Notebook: a minibinder against an alphaproteobacterial nitrogen fixation protein

The target is a nitrogen fixation protein from Alphaproteobacteria, possibly one domain of it.

Target sequence: MTTRIDCPSAQPGSRTSRVFGVMTGPVSRRRVGYLTSTVEATPDLLAKSGDAKPTQVFRIAAPCAKSACRHFNGTCSLAQRVVDFLPPVVSALPPCQIRSTCRWYLEQGAEACLRCPQVTTDKADATEEEIRIADAGDNQPGPGPSGA
Starting binder sequence: GHWVTIVVRGSSPEELVRKMYRALRRDLGYDSIKDPDEIRRILDIVRYLAENGVKSVTFEVERDENDLQ

Predicted starting complex, target first:
């Protein structure tokens, strides 16, 4: 049986997209609130982001696009940058419901999970450097650029 | 810093929403005067999630290190 591999920082719009977390906290320090179950990323749910983009409010999982994703060249470069450039922001593995199929976890292990809660796919005030380095933009809390 | 895990758990959408509101104010630093639209947005989302089977939301917050023990 082929196991599906998911991107944990997906854009909305895929029919197979599921929300596994909600972003909480101040804009400069957003963190993921992890859900006990995933929920389909329906238009009704996504619209609840209101004036904010859905990617600023929801963490969305969808099948990894692999070669169709600009971050993928045999492995996910975004996952690598998350581990290389972002500091840990939690002390233990969060209760992530997509971990067993998550591209970032499969390639980078727990180190990605310790950094993942700070990642927003679209950051409203991302710097030009954060946008250029990472498509998923995030706050830059440590010495490296954010936006994993 | 040190970290505290917060689990917001409810057996009904109303309970989950009420407890989430308390966590937003108490643990996540939201202010009902400065952040009313964002609070309402989050609570609307949490209600939808609870109506679709979600029983808790878990996040970790950083606390003052001298309070960890």
């Amino acid at each position: 049986m082929t196991t599906r591999i998911d991107c944990p920082s997906a854009q909305p719009g895929s029919r197979t997209s599921r929300v596994f977390g909600v972003m909480t906290g101040p804009v400069s320090r957003r963190r993921v609130g992890y859900l006990t179950s995933t929920v389909e990323a329906t238009p009704d749910l996504l619209a609840k982001s209101g004036d904010a983009k859905p990617t600023q409010v929801f963490r969305i999982a969808a099948p990894c696009a692999k070669s169709a994703c600009r971050h993928f060249n045999g492995t996910c470069s975004l996952a690598q940058r998350v581990v290389d450039f972002l500091p840990p922001v939690v002390s233990a593995l969060p209760p992530c419901q997509i971990r067993s199929t998550c591209r970032w976890y499969l390639e980078q292990g727990a180190e990605a999970c310790l950094r993942c809660p700070q990642v927003t796919t679209d950051k409203a005030d991302a710097t030009e450097e954060e946008i250029r380095i990472a498509d998923a933009g995030d706050n830059q809390p440590g010495p490296g650029p954010s936006g994993a | 810093g040190h970290w505290v895990t917060i689990v917001v758990r409810g057996s009904s959408p109303e309970e989950l929403v009420r407890k989430m509101y308390r966590a937003l104010r108490r643990d996540l630093g939201y202010d009902s005067i400065k952040d009313p639209d964002e609070i309402r947005r989050i609570l609307d989302i949490v209600r939808y999630l609870a109506e679709n089977g979600v029983k808790s939301v878990t996040f970790e917050v950083e606390r003052d290190e001298n309070d960890l023990q």

Every structure and every verdict on binding below is computed; none has been measured.

1. Trial 1 makes two replacements in the starting design, Arg41 to Leu and Val54 to Thr. Predicted target affinity versus the running best: much lower. Arg41, on the binder's second helix, hydrogen-bonds to the backbone of target Ser49 and rests against that residue; Leu41 touches target Val57 instead. Val54, in a loop, sits against target Leu35, whereas Thr54 only grazes target Thr36 and Ser37. The more polar Thr may suit greasy Leu35 less well, but the two replacements cannot be separated. The starting design stays the running best.

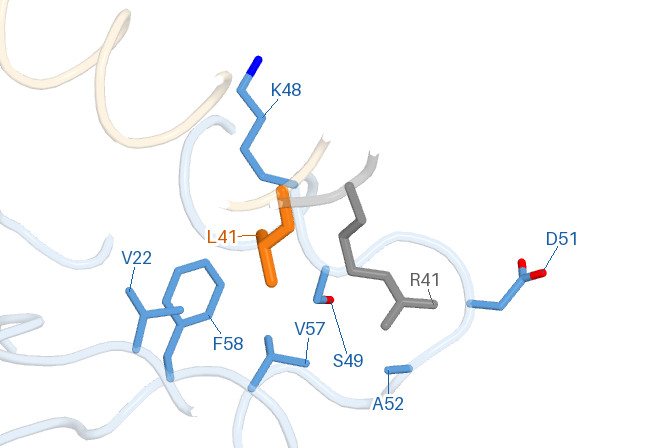
Close-up of Arg41 to Leu, with the old side chain gray, the new one orange and target residues, including Ser49 and Val57, blue. The close-ups each come from a single predicted structure, whose polar contacts are dashed; the description keeps to bonds found in a majority of the models.

2. Trial 2 combines Leu28 to Pro, Arg41 to Lys, Ile45 to Val and Leu49 to Lys. I'd call the set a clear loser for binding the target, as far as prediction goes. In the running best, Leu28 grazes target Thr24, Arg41 holds Ser49, Ile45 lies on Lys48 and Phe58, and Leu49 nestles among Leu35, Val39 and Leu45. The model finds no trustworthy placement for the variant, so its new contacts cannot be read. A charged Lys49 among those greasy target residues is one plausible cause. None of the four is kept.

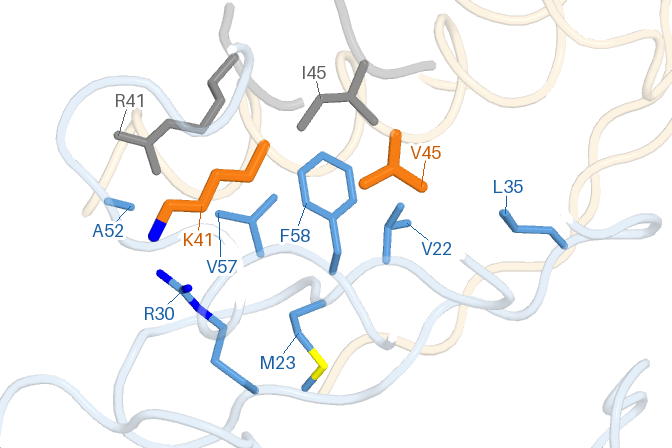
Close-up of Arg41 to Lys and Ile45 to Val, laid onto the earlier design's pose, with target Val22, Arg30, Val57 and Phe58.

3. Trial 3 brings Met20 to Ile, Ile45 to Phe, Val54 to Ile and Glu60 to Arg. The sequence containing them is predicted to bind the target far more loosely. Met20, on the first helix, has no steady target contact to lose. Ile45 and Val54 cover greasy target surface, while Glu60, on the second strand, touches target Val90 and hydrogen-bonds to both the backbone and side chain of Ser91. Again the predicted complex is too uncertain to show what replaces these contacts. The charge reversal at position 60 may hurt, though the bulkier Phe45 is an equal suspect. The running best is unchanged.

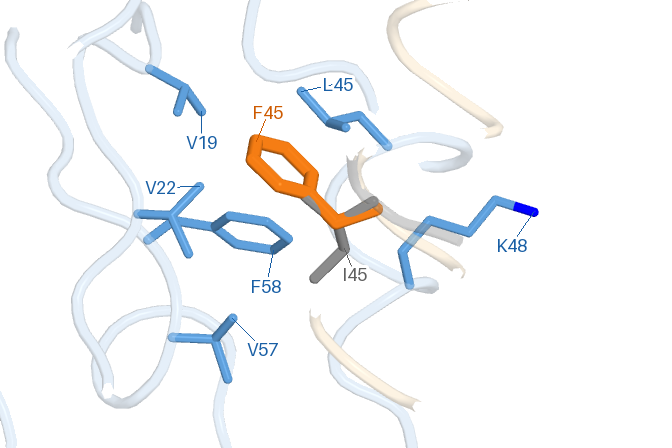
Close-up of Ile45 to Phe, with target Val22, Lys48, Val57 and Phe58.

4. Trial 4 changes two residues on the binder's first strand, Trp3 to Tyr and Thr5 to Arg. The variant is built from the running best; toward the target, it is the stronger binder by prediction. Tyr3 keeps all of Trp3's contacts, with target Val89, Val90 and Ser91. Thr5 has no steady contact, but Arg5 hydrogen-bonds to the backbone of target Ala92 and Leu93. Elsewhere, Phe59 loosens from Gly33. The longer, polar Arg5 probably helps by reaching new partners, though the pair is untested apart. Tyr3 and Arg5 carry forward in the new running best.

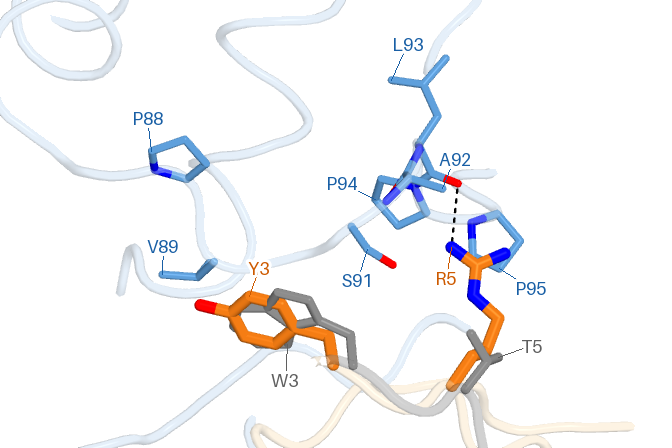
Close-up of Trp3 to Tyr and Thr5 to Arg, with target Val89, Ser91, Ala92 and Leu93.

5. Trial 5 makes four replacements, Leu49 to Met, Lys55 to His, Glu60 to Ile and Glu62 to Tyr. The verdict is drop; the variant is predicted to bind the target far worse. Met49 keeps only Val39 of Leu49's three target contacts, and His55 loses the backbone hydrogen bond that Lys55 makes to Thr36. Ile60 swaps Val90 and Ser91 for Tyr34, Thr36 and Pro95. Tyr62 loses Glu62's salt bridge with target Arg29. The whole pose shifts: Glu38 and Asp44 gain contacts, while Tyr3, Arg5 and Tyr30 lose some. Losing the opposite charge beside Arg29 is a likely cost, but one among several. The trial 4 design remains the base.

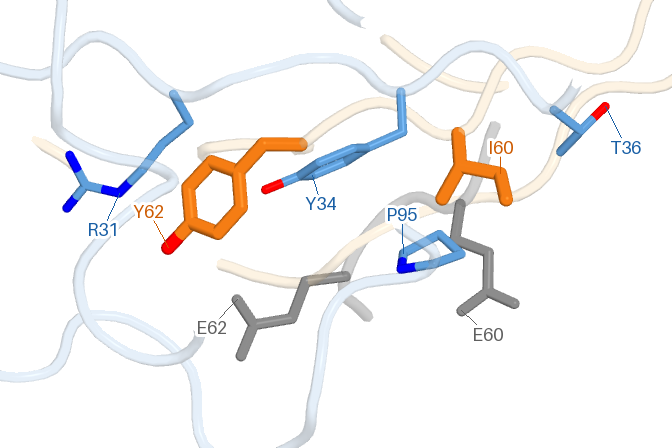
Close-up of Glu60 to Ile and Glu62 to Tyr, the old binder laid onto the new pose, with target Arg31, Tyr34, Thr36 and Pro95.

6. Trial 6 pairs Arg5 to Trp with Ile45 to Thr. Predicted target affinity versus the running best: lower. Trp5 gives up the hydrogen bonds to the backbone of target Ala92 and Leu93 and lies against Val90, Pro94 and Pro95. Ile45 touches target Val22, Lys48 and Phe58; Thr45 keeps only Phe58. Tyr48 and Glu60 each gain a contact, and Tyr3 loses Val90. The smaller, more polar Thr45 probably covers this greasy patch less well, though Trp5 may share the blame. Neither replacement is kept.

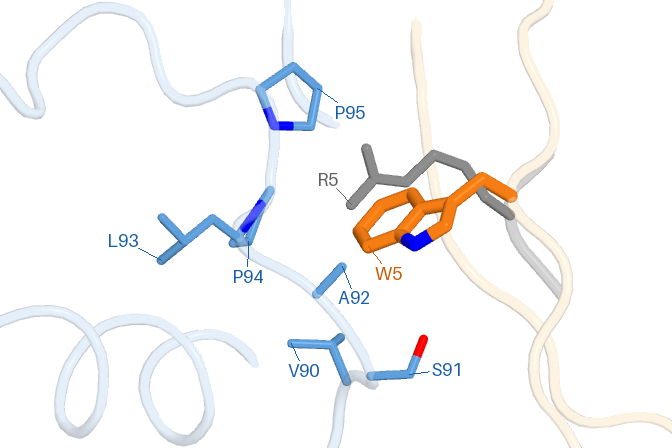
Close-up of Arg5 to Trp, with target Val90, Ala92, Leu93, Pro94 and Pro95.

7. Trial 7 puts larger aromatics in one loop, Leu28 to Phe and Tyr30 to Trp. On the prediction, I'd call the pair a heavy loser for binding the target. Leu28 only skims target Thr24, Gly25 and Pro26, and Phe28 has no steady contact. Tyr30 hydrogen-bonds to the backbone of target Gly25 and rests on it; Trp30 does neither. Arg5 also loses its bond to Leu93. Trp lacks Tyr's hydroxyl, which may explain part of the drop. The running best keeps Leu28 and Tyr30.

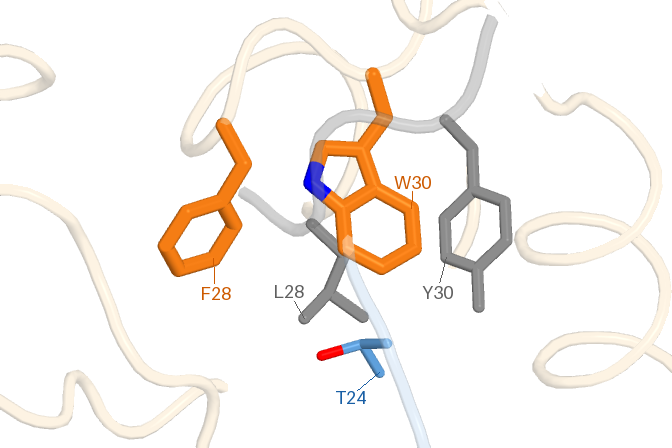
Close-up of Tyr30 to Trp and Leu28 to Phe, the old binder laid onto the new pose, with target Thr24.

8. Trial 8 sets Leu28 to Ser, Glu38 to Lys, Arg41 to Lys and Glu62 to Phe. The sequence containing all four is predicted to bind the target much more loosely. Glu38 forms a salt bridge with target Arg30, and Lys38 puts a like charge there. Lys41 moves from Ser49 to Val57, Phe62 trades the salt bridge with Arg29 for contact with Arg31, and Ser28 touches nothing steadily. Tyr30 also loses its hold on Gly25, and Tyr3 loses Val89. Replacing attraction with repulsion at Arg30 is a reasonable suspect, not an isolated one. All four are dropped.

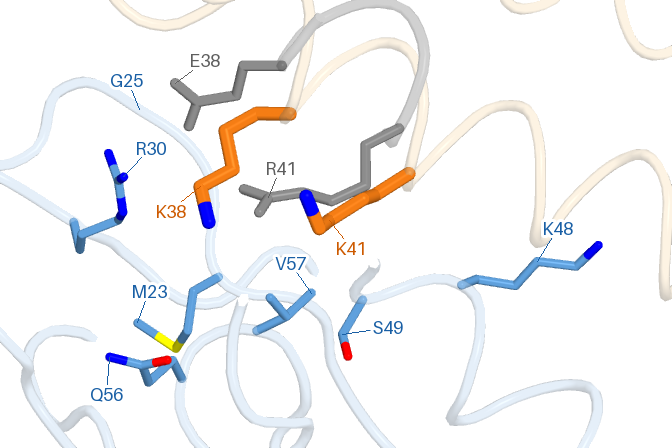
Close-up of Arg41 to Lys and Glu38 to Lys, with target Gly25, Arg30, Ser49 and Val57.

9. Trial 9 tests Glu38 to Leu with Phe59 to Leu. The variant is built from the running best; toward the target, it is by far the weaker binder in the model. Leu38 gains contact with target Thr24 and Gly25 but loses the salt bridge with Arg30. Leu59 sits on Gly33, which Phe59 merely brushes. The pose shifts, and Asp35 takes up a salt bridge with Arg30, while Tyr3, Arg5 and Tyr30 each lose a contact. An uncharged residue at position 38 cannot pair with Arg30, which may matter despite Asp35's substitution. The running best stands.

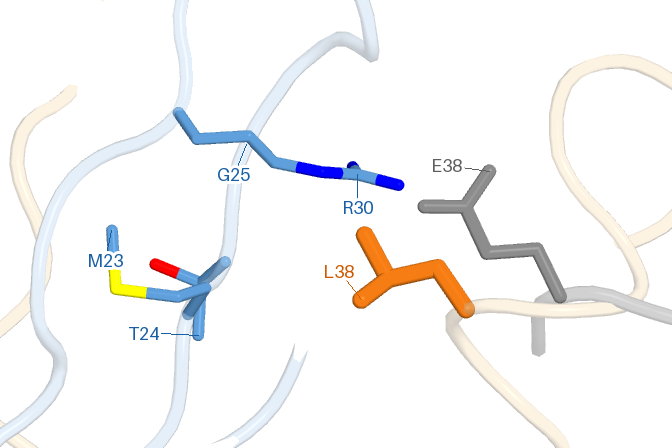
Close-up of Glu38 to Leu, with target Thr24, Gly25 and Arg30.

10. Trial 10 joins Arg5 to Thr, Arg41 to Met, Ser56 to Ala and Asp64 to Ser. No gain, no loss: predicted binding is about the same. Thr5 loses the bonds to Ala92 and Leu93. Met41 keeps target Ser49, adds Val57 and removes a positive charge close to target Arg30. Ala56 retains the backbone hydrogen bonds with Thr36, and position 64 has no steady contact either way. Phe59 gains Gly33. The loss at position 5 may be offset by the relief of like charge at 41. The set is not carried forward.

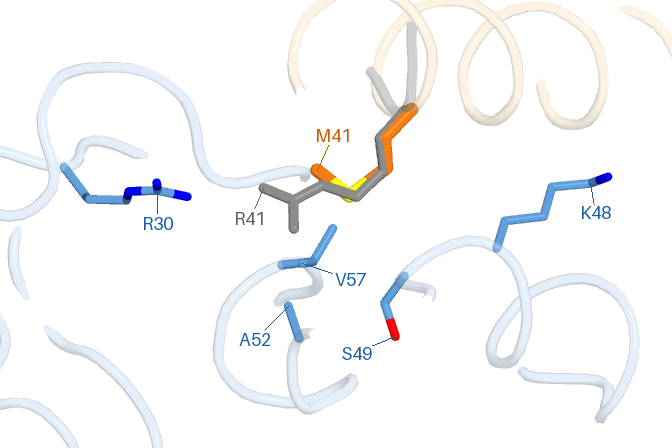
Close-up of Arg41 to Met, with target Arg30, Ser49 and Val57.

11. Trial 11 combines Arg41 to Leu and Glu62 to Gln. Predicted target affinity versus the running best: much lower. Leu41 leaves Ser49 for target Lys48 and Val57. Gln62 gives up the salt bridge with Arg29 but hydrogen-bonds to Arg31 and to the backbone of Val89. Tyr48 and Phe59 gain contacts, while Glu60 loses its bond to the backbone of Ser91. Several contacts are gained, so their number does not explain the drop; neutral Gln62's inability to pair with Arg29's charge may. Both replacements are set aside.

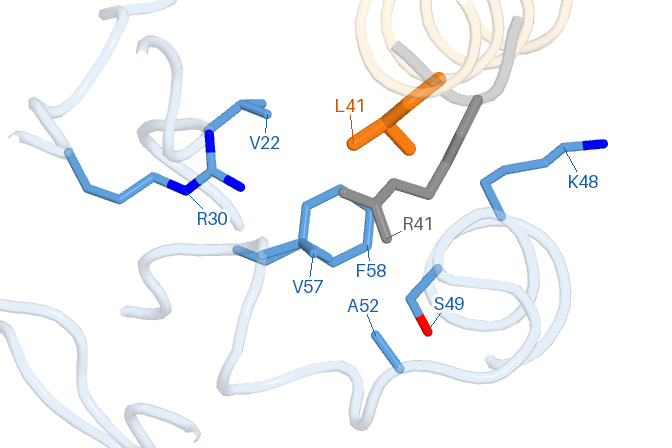
Close-up of Arg41 to Leu, with target Arg30, Lys48, Ser49 and Val57.

12. Trial 12 makes Arg41 to Glu, Asp44 to Ser, Tyr48 to Glu and Glu60 to Met. I'd call this set a strong loser for binding the target, going by the model. Glu41, Ser44 and Met60 have no steady target contact. Glu48 still touches target Leu45 and Lys48 but loses Tyr48's hydrogen bond to Thr42. The pose shifts, and Arg5 and Ser56 each lose a hydrogen bond. Trading an aromatic ring for a charged chain beside greasy Leu45 is a plausible cost, though not separable here. The running best is untouched.

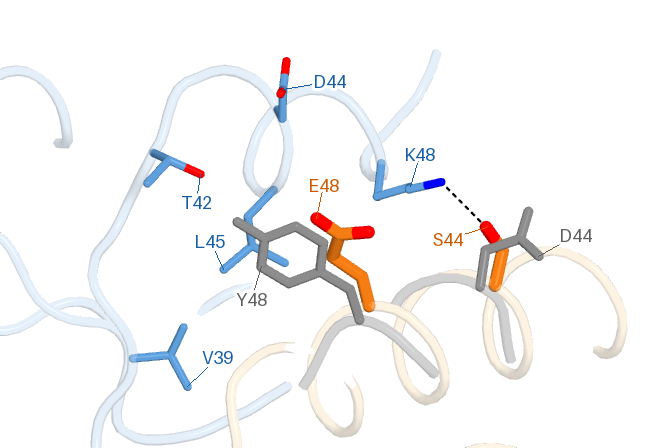
Close-up of Tyr48 to Glu and Asp44 to Ser, with target Thr42, Leu45 and Lys48.

13. Trial 13 pairs Tyr3 to Ser with Phe59 to His. The sequence containing them is predicted to bind the target with essentially unchanged tightness. Ser3 keeps Val90 and hydrogen-bonds to the backbone and side chain of target Ser91, as Glu60 loses its own bonds there. His59 hydrogen-bonds to Thr24 and rests on Thr24 and Gly33. The new polar contacts may make up for the lost aromatic surface. The pair is not carried forward.

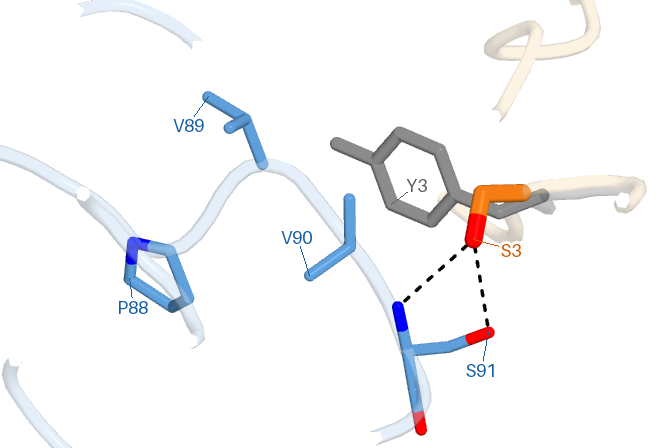
Close-up of Tyr3 to Ser, with target Val89, Val90 and Ser91.

14. Trial 14 brings Arg5 to Tyr, Tyr30 to Trp, Asp44 to Ser and Phe59 to Tyr. The variant is built from the running best; toward the target, it is predicted to be the weaker binder. Tyr5 touches Val90, Ala92, Leu93 and Pro94 but keeps only the bond to Ala92's backbone. Trp30 rests on Thr24 and Gly25 without Tyr30's hydrogen bond. Positions 44 and 59 still just graze the target. The missing hydroxyl at position 30 may count again, but the set does not isolate it. Arg5, Tyr30, Asp44 and Phe59 stay.

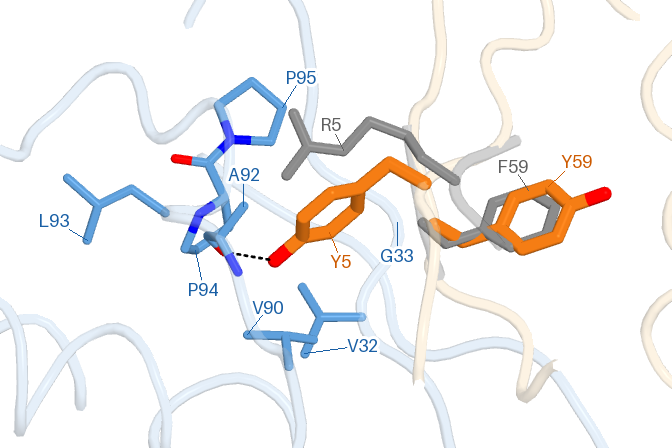
Close-up of Arg5 to Tyr and Phe59 to Tyr, with target Gly33, Ala92, Leu93 and Pro94.

15. Trial 15 combines Arg41 to Met, Asp44 to Ser, Ser56 to Ala and Glu60 to Asp. The verdict is keeper; the variant is predicted to bind the target better. Met41 holds Ser49 and Val57, Ser44 hydrogen-bonds to target Lys48, and Ala56 preserves the backbone bonds with Thr36. Asp60 keeps Val90 but loses both hydrogen bonds to Ser91. Removing the positive charge near Arg30 is a likely contributor, though the four act together. All four carry forward in the new running best.

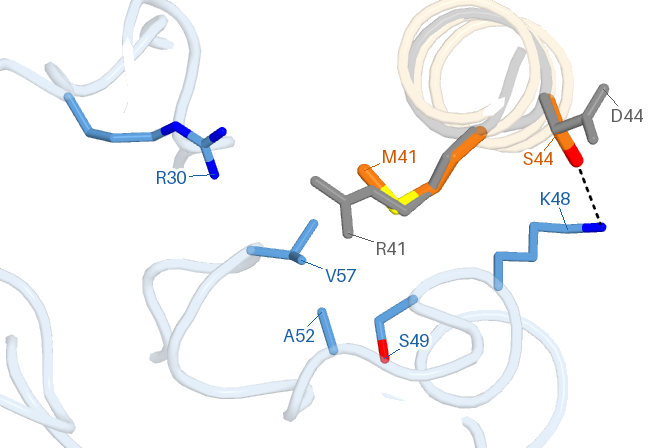
Close-up of Arg41 to Met and Asp44 to Ser, with target Arg30, Lys48, Ser49 and Val57.

16. Trial 16 tests Glu15 to Thr and Val57 to Ile. Predicted target affinity versus the running best: similar. Position 15, on the first helix, has no steady target contact before or after. Ile57 keeps Val57's contacts with target Gly33 and Leu35. Phe59 gains Thr24, while Ile45 loses Val22. Ile is only slightly larger than Val and equally greasy, which fits the small effect. The running best remains the trial 15 design.

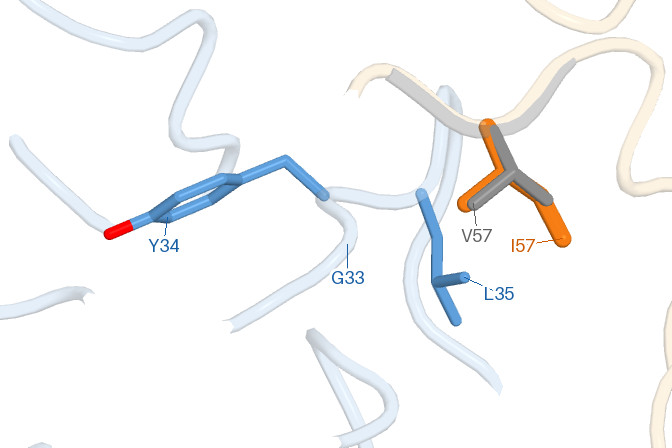
Close-up of Val57 to Ile, with target Gly33, Tyr34 and Leu35.

The overall best is therefore the trial 15 design, predicted to bind far better than the start.

Final binder sequence: GHYVRIVVRGSSPEELVRKMYRALRRDLGYDSIKDPDEIRMILSIVRYLAENGVKAVTFDVERDENDLQ

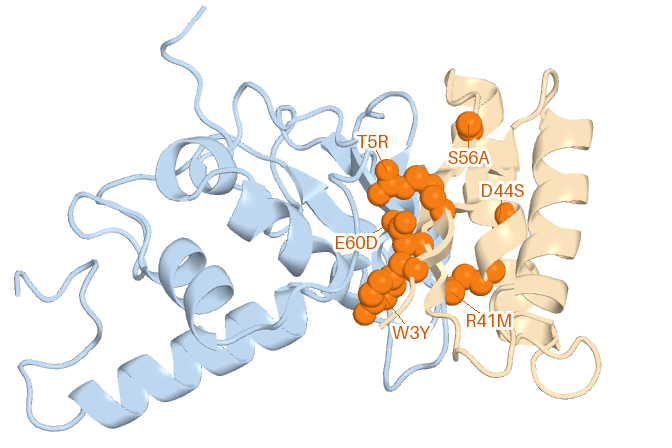
The whole final complex, with the target pale blue, the binder pale orange and the side chains that differ from the start as orange spheres.

What this target wants, as far as the predictions favor anything, is a greasy core with well-placed charge around it. Ile45, Leu49, Val54 and Val57 cover target Leu35, Val39, Leu45 and Phe58; Ile is tolerated at 57, while every set altering 45, 49 or 54 scores worse. Tyr48 and Tyr30 combine a ring with a hydrogen bond, and sets replacing either do worse. Residues 55 to 58 line up with the target strand through backbone bonds, which survive Ala at 56.

Acidic residues are favored at 38 and 62, facing target Arg30 and Arg29; every set that removes one falls far behind, though never as a lone replacement. At 41, near Arg30, uncharged Met looks best, while sets with Leu, Lys or Glu fare badly. Arg5 appears useful but not essential, since a set with Thr there holds level; sets with Trp or Tyr fall. Position 3 accepts Tyr or Ser. At 60, Asp sits in the best design, and sets with Ile, Arg or Met do poorly. The things to avoid are added positive charge near the target's arginines, charge or polarity in the greasy core, and trust in contact gains alone.